# Side-chain swaps in a minibinder against TusC

TusC is a subunit of a bacterial sulfurtransferase complex that relays sulfur for tRNA modification. The site addressed here is mostly helical, combining nonpolar and aromatic side chains with many acidic and a few basic ones.

Target sequence: MKKIAIVITSPPHGTAKGREALDAALSLSDLNEVSLFFIGDGIYHLLPNQQPDKILARDYIVTFGVLELYDIEQCYICENDMINLPEGNRVIPVITLDQNTFSLKLHQSDHILTF

Starting binder, 94 residues: GDEEAAELIASEFRRVVSGGEESPSYQRFRERVERRVSRDFGRTANRVFGVAEVLVLLGQPELAQQIVDILISVNEENREFIERRFESILERVQ

Computed backbone of the complex, before any changes:
Amino acid sequence: MKKIAIVITSPPHGTAKGREALDAALSLSDLNEVSLFFIGDGIYHLLPNQQPDKILARDYIVTFGVLELYDIEQCYICENDMINLPEGNRVIPVITLDQNTFSLKLHQSDHILTF
Amino acid sequence: GDEEAAELIASEFRRVVSGGEESPSYQRFRERVERRVSRDFGRTANRVFGVAEVLVLLGQPELAQQIVDILISVNEENREFIERRFESILERVQ
């Protein structure tokens, strides 16, 4: 069993990297301790879907919200990035860390996969 | 986009159930749901219903039923509520 850090830097739109990160997190969680790190444009994955005419309409979240069903609780955001998120509901709970603690947690990982 | 994410979710849950109820993947997921239910049934159920609705919209109601059955299996006391909510989802998508 390894500690796997999934670092999400890419925005939710215009790239497949978000769903690749989700796929990796779900797949690796069976045999490993998975933590997610949201930085930069990656933080916007934490916002609810605002397009009710799409397949993911309404209040529920199929994207990163699924992590809760997999009991993945180690989801981190740096406080420097937190100021860029609008107030309101998040798709999943996140733990806000100062920059030094965020970096320490990341470097304690056995493997870092960046998306 | 959202359609590819929905299909990824469907593929993952198909993997969870494909080996049957005795498979390690099924039992691990069931245990995860059970732990979440003990903390907050309402929030956990809403996540399950969200997945189920996506699966029904993708034309996979049998897979959706299997995922809902896992929720029922760890929370029999709310069986009727869970069944009614899933029936509502099925009716909405017709």

All structures and outcomes come from comparing computed models, not from measurement. Each round makes one or two swaps in the incumbent, the best binder so far, and is judged against it.

## Round 1: D2R

D2R is flagged for a predicted gain in affinity. In the binder's N-terminal loop, D2 hydrogen-bonds to target N49 and rests against L56. Arginine gives up that bond, keeps L56 and forms a salt bridge with target D59, suggesting that positive charge suits this acidic spot. The variant becomes the incumbent.

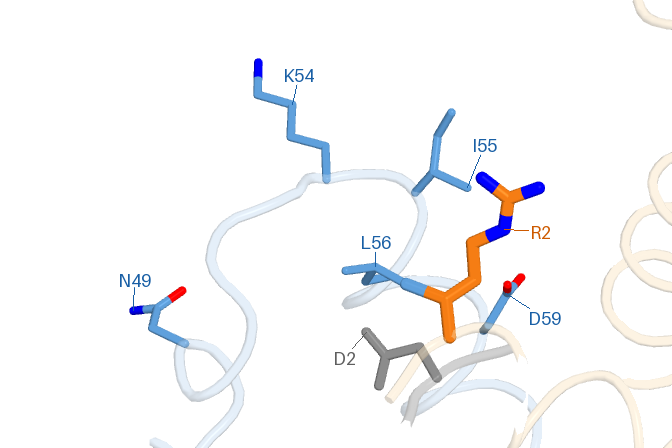
D2R near target N49, L56 and D59, with the old side chain gray, the new one orange and target residues blue. Only one of the repeated predictions is pictured each time, with dashes for its possible hydrogen bonds; the description keeps to bonds found in a majority of the models.

## Round 2: E12N

The E12N change hurts predicted binding. In binder helix 1, E12 lies against target Y70 and hydrogen-bonds to it. The shorter asparagine touches target L26 instead, apparently a poor trade, and is discarded.

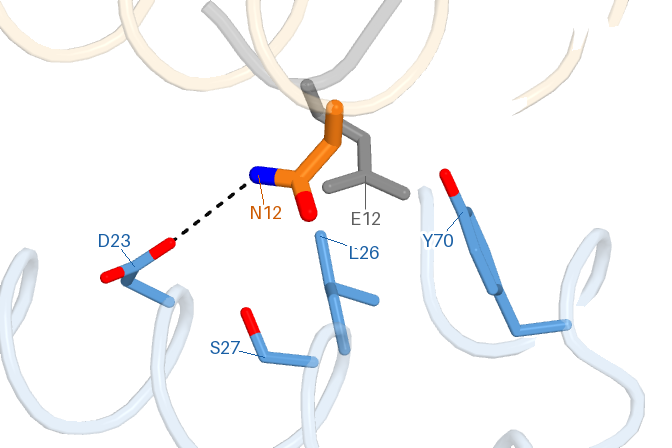
E12N with target D23, L26 and Y70.

## Round 3: R47N

Modeled engagement of the target wanes with R47N. Both side chains contact target G65 and L69 from binder helix 3, but the salt bridge to target E68 becomes a hydrogen bond. A neutral amide probably complements that carboxylate less well, and R47 stays.

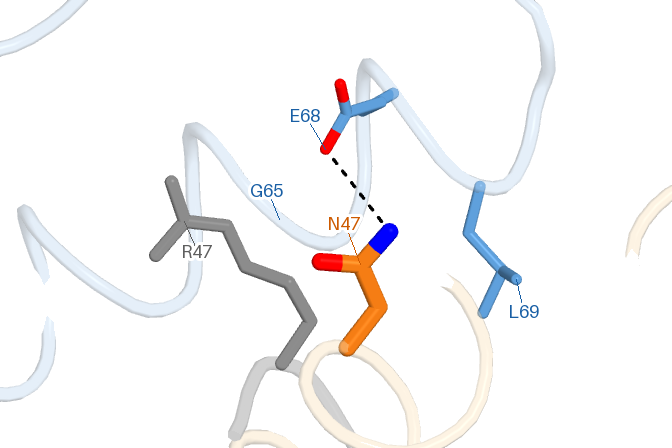
R47N with target G65, E68 and L69.

## Round 4: V51T

The call for V51T is that predicted binding is sharply down. In binder helix 3, valine grazes target V62 and V66, while threonine grazes V66 and L69. Such faint contacts hardly explain the loss, though a hydroxyl may be costly in these nonpolar surroundings. V51 stays.

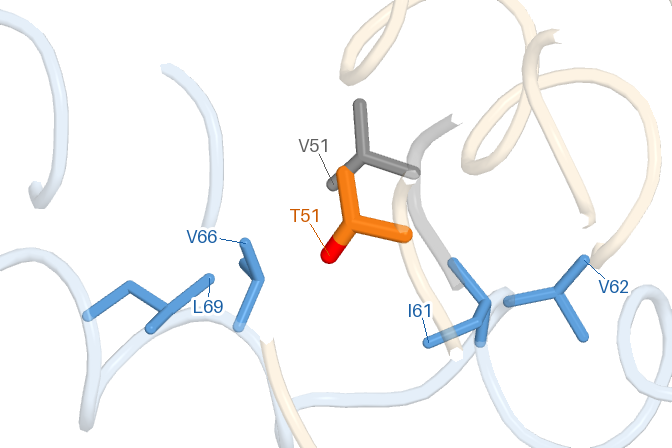
V51T with target V62, V66 and L69.

## Round 5: N75A

For N75A, predicted binding holds about level. Neither side chain makes lasting contact with TusC from this binder loop, consistent with the lack of effect. The incumbent is unchanged.

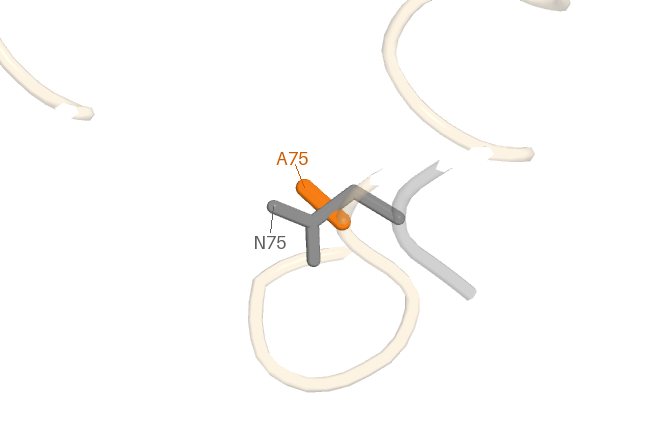
N75A, with no target residue near enough to draw.

## Round 6: E53Y

When E53Y is modeled, the complex is greatly destabilized. E53, in binder helix 3, lies against target R58 in a salt bridge. Tyrosine removes the charge and adds bulk, and either could be responsible, since the variant cannot be placed reliably on the target. E53 stays.

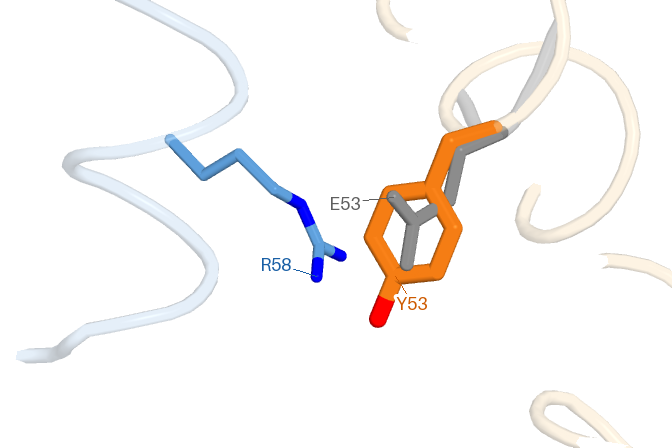
E53Y laid onto the earlier design's pose, beside target R58.

## Round 7: R43E

R43E is flagged for a predicted loss of affinity. In binder helix 3, R43 touches and pairs with target E68. Glutamate puts a negative charge beside that carboxylate, presumably turning attraction into repulsion, and is rejected.

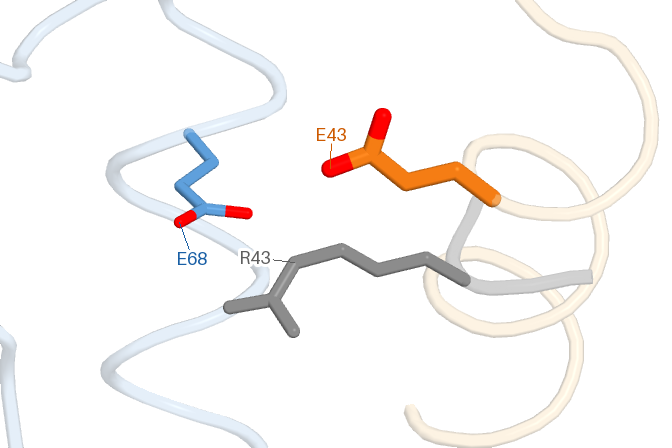
R43E beside target E68.

## Round 8: E12N and R47N

Together, E12N and R47N hurt predicted binding. Binder N12 keeps the hydrogen bond to target Y70 here but no longer lies against the ring. Binder N47 again trades the salt bridge with target E68 for a hydrogen bond, and also loses G65. Each swap is unfavorable alone, and the pair is dropped too.

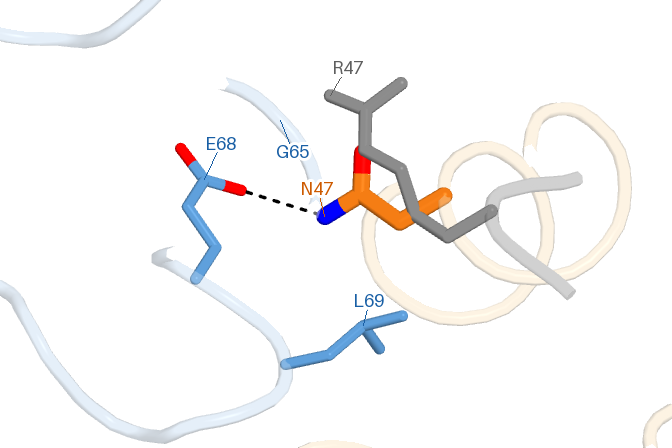
R47N in the double variant, with target G65, E68 and L69.

## Round 9: R36Q and R47N

Predicted engagement weakens with R36Q and R47N. From binder helix 2, R36 forms salt bridges with target E68, D71 and E73. Glutamine offers hydrogen bonds to D71 and the backbone of E68 and L69 instead, while binder N47 again lacks its charge pair. Because R47N is unfavorable alone, the share due to R36Q is unknown. Neither is kept.

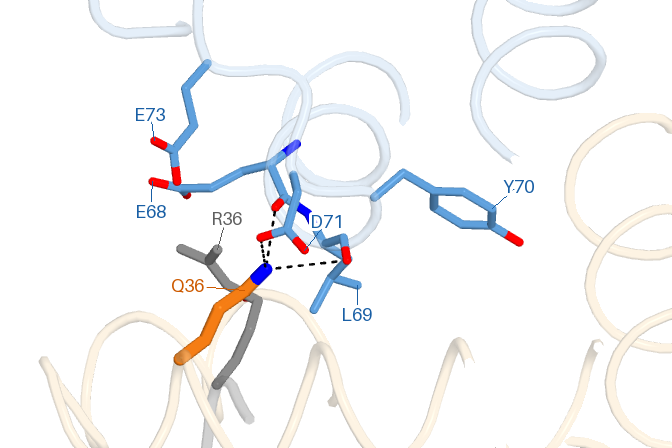
R36Q with target E68, L69, D71 and E73.

## Round 10: F29S

For F29S, the computed call is a steep fall in binding. The phenylalanine in binder helix 2 covers target L69 and Y70, whereas serine holds on to neither. The binder shifts and several other contacts lapse, suggesting that the ring helps seat it. F29 stays.

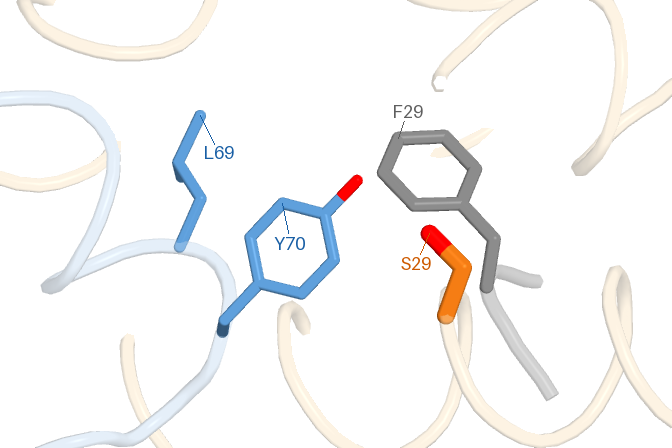
F29S with target L69 and Y70.

## Round 11: R2S and L57R

With R2S and L57R, predicted binding improves. Binder S2 still touches target L56 but surrenders the salt bridge to D59. In binder helix 3, L57 only brushes target R58, whereas R57 contacts I55 and takes over the pairing with D59. A helix may present that charge more steadily than a terminal loop, though this round cannot separate the swaps. Both enter the incumbent.

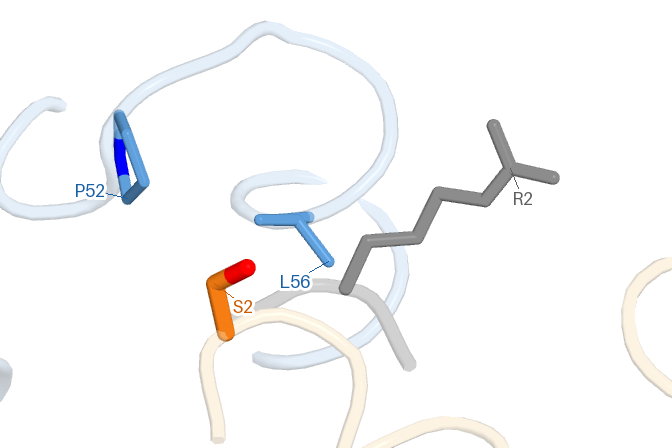
R2S near target P52 and L56, with the old binder laid onto the new pose.

## Round 12: R57K

Modeling R57K destabilizes the complex severely. Lysine keeps the charge but sustains neither contact with target I55 and D59, and binder A5 loses target D59 and Y60. Arginine's reach and broad guanidinium group seem to matter beyond charge alone, so R57 stays.

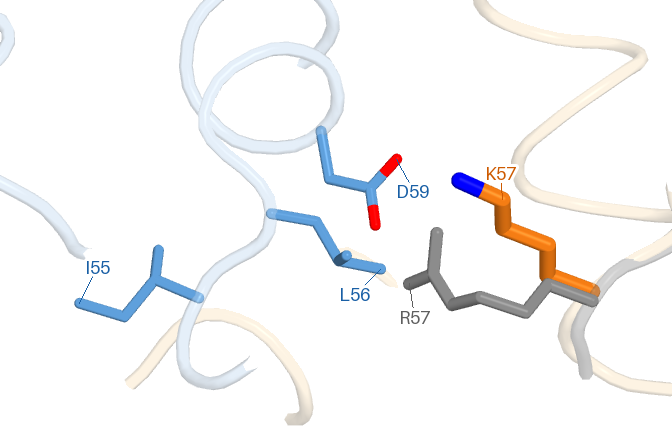
R57K with target I55, L56 and D59.

## Round 13: L8I

L8I is flagged for a large predicted loss of affinity. In binder helix 1, leucine fits against target R19, L22 and D23; isoleucine loses L22, and nearby contacts rearrange. Branching closer to the backbone probably alters the fit despite the equal size. L8 stays.

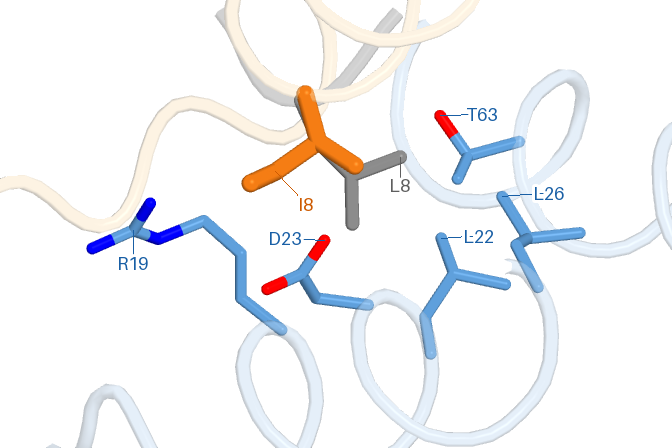
L8I with target R19, L22 and D23.

## Round 14: R57M

The R57M change badly hurts predicted binding. Methionine preserves the contact with target I55 but cannot form a salt bridge with D59, and binder A5 again loses target D59 and Y60. Taken with lysine, this points to arginine's pairing with D59 as the valuable feature. R57 is retained.

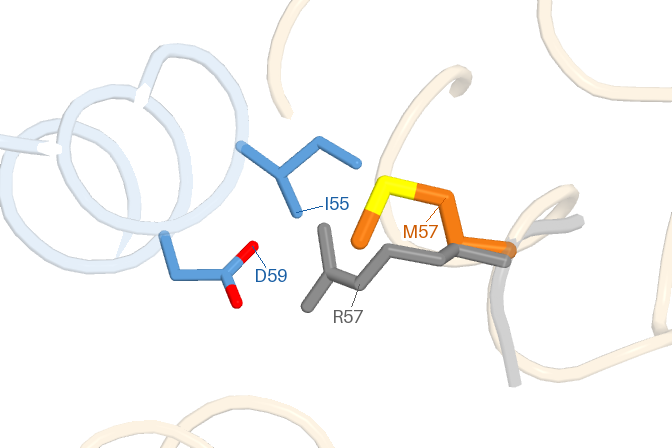
R57M with target I55 and D59.

## Round 15: E3D

Modeled engagement persists essentially unchanged with E3D. Either acid merely skims target L56 from the binder's N-terminal loop, so shortening the side chain likely has little to disturb. The incumbent stands.

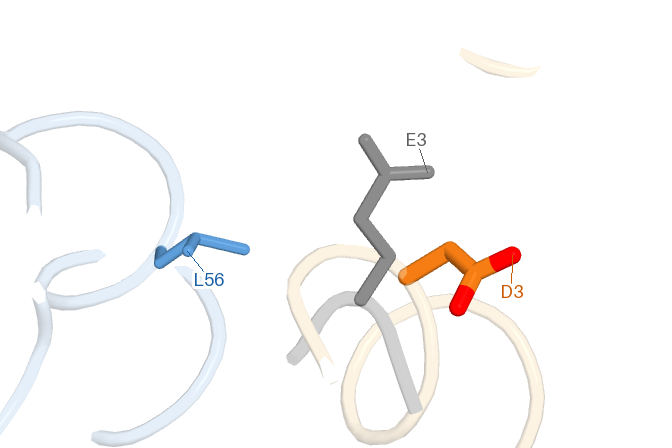
E3D near target L56.

## Round 16: R32Q

The call for R32Q is that predicted binding is far down. R32, in binder helix 2, hydrogen-bonds to the side chain and backbone of target S29, pairs with D30 and leans on Y70. The variant's placement is too uncertain to read contacts from, but a shorter, neutral side chain is unlikely to serve all three partners. R32 stays.

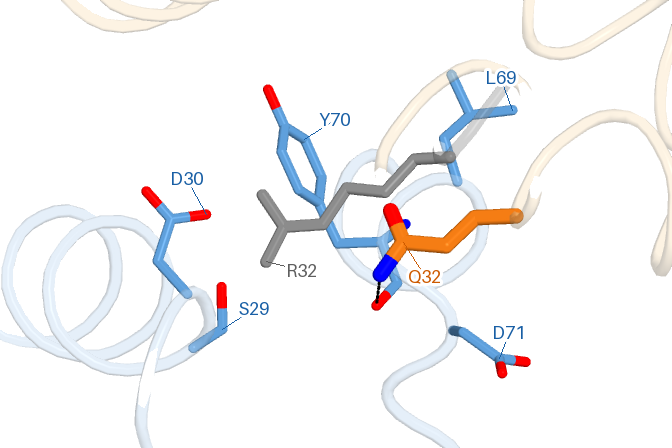
R32Q with target S29, D30 and Y70.

## Round 17: S11R

In the case of S11R, predicted binding improves. Serine in binder helix 1 has no persistent partner on TusC, while arginine reaches target D23 and forms a salt bridge. This added charge pair plausibly explains the gain, although binder F29 and V48 also pick up target L69 and binder R57 loses target I55. The variant becomes the incumbent.

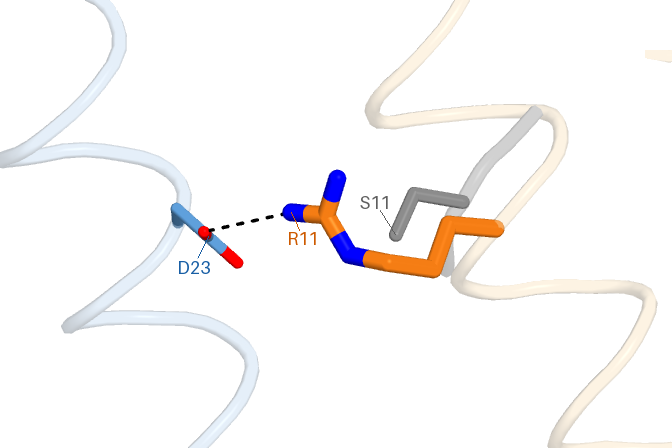
S11R beside target D23.

## Round 18: Q94S

When Q94S is modeled, the complex is practically unaffected. The binder's C-terminal residue forms no stable contact with the target in either form, and the swap is not adopted.

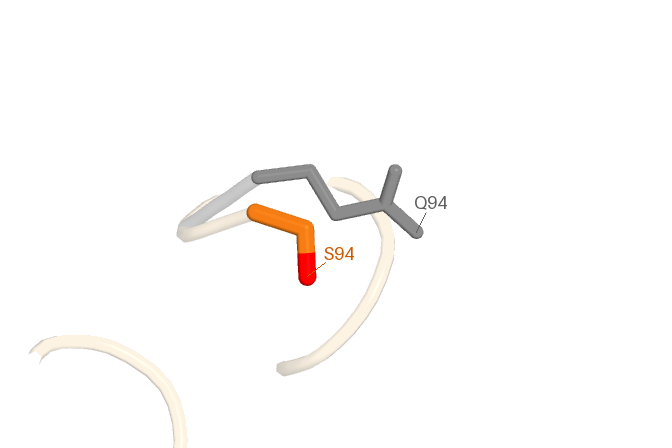
Q94S, with no target residue near enough to draw.

## Round 19: F13V

F13V is flagged for a major predicted loss of affinity. The ring in binder helix 1 spans target V66 and Y70; valine keeps neither contact, and binder E12 stops lying against Y70. Nonpolar character without sufficient size appears inadequate here. F13 stays.

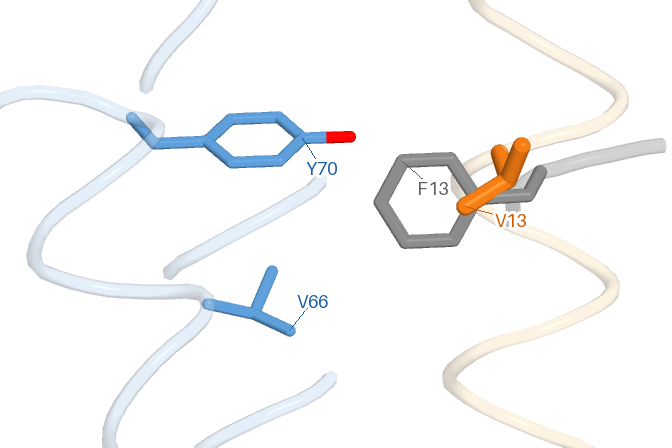
F13V with target V66 and Y70.

## The resulting design

The best design is the round 17 incumbent, which differs from the start by D2S, S11R and L57R. Its interface is modeled with confidence, and its predicted binding is far better than the starting binder's.

Final sequence: GSEEAAELIAREFRRVVSGGEESPSYQRFRERVERRVSRDFGRTANRVFGVAEVLVRLGQPELAQQIVDILISVNEENREFIERRFESILERVQ

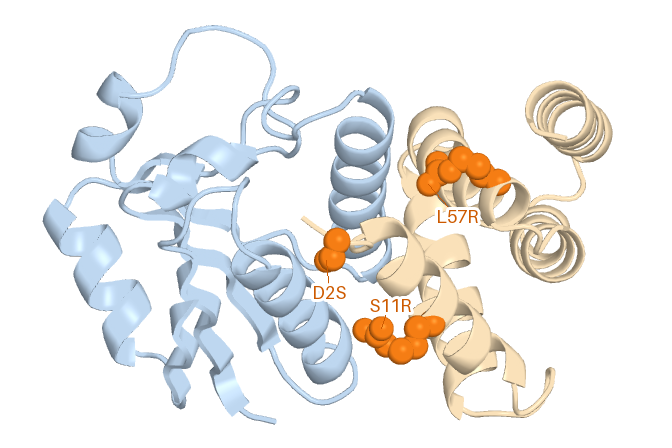
The final complex, with the target pale blue, the binder pale orange and side chains that differ from the start as orange spheres.

## What TusC wants from a binder

The predictions favor large nonpolar side chains over target V66, L69 and Y70, supplied by binder F13 and F29. They also favor leucine at binder position 8, valine at 51 and glutamate at 12, where it meets target Y70.

Around this patch, they favor arginines facing target carboxylates: binder R11 with D23, R32 with D30, R43 and R47 with E68, and R57 with D59. Binder R36 reaches target E68, D71 and E73, but is never tested alone. Target R58 calls for the opposite charge, provided by binder E53.

The models argue against shrinking the aromatic rings, changing the branching of binder L8, making V51 polar, or neutralizing or reversing paired charges without supplying a replacement. Even lysine fails to stand in for binder R57. The swaps tried at peripheral binder positions 3, 75 and 94 make little predicted difference.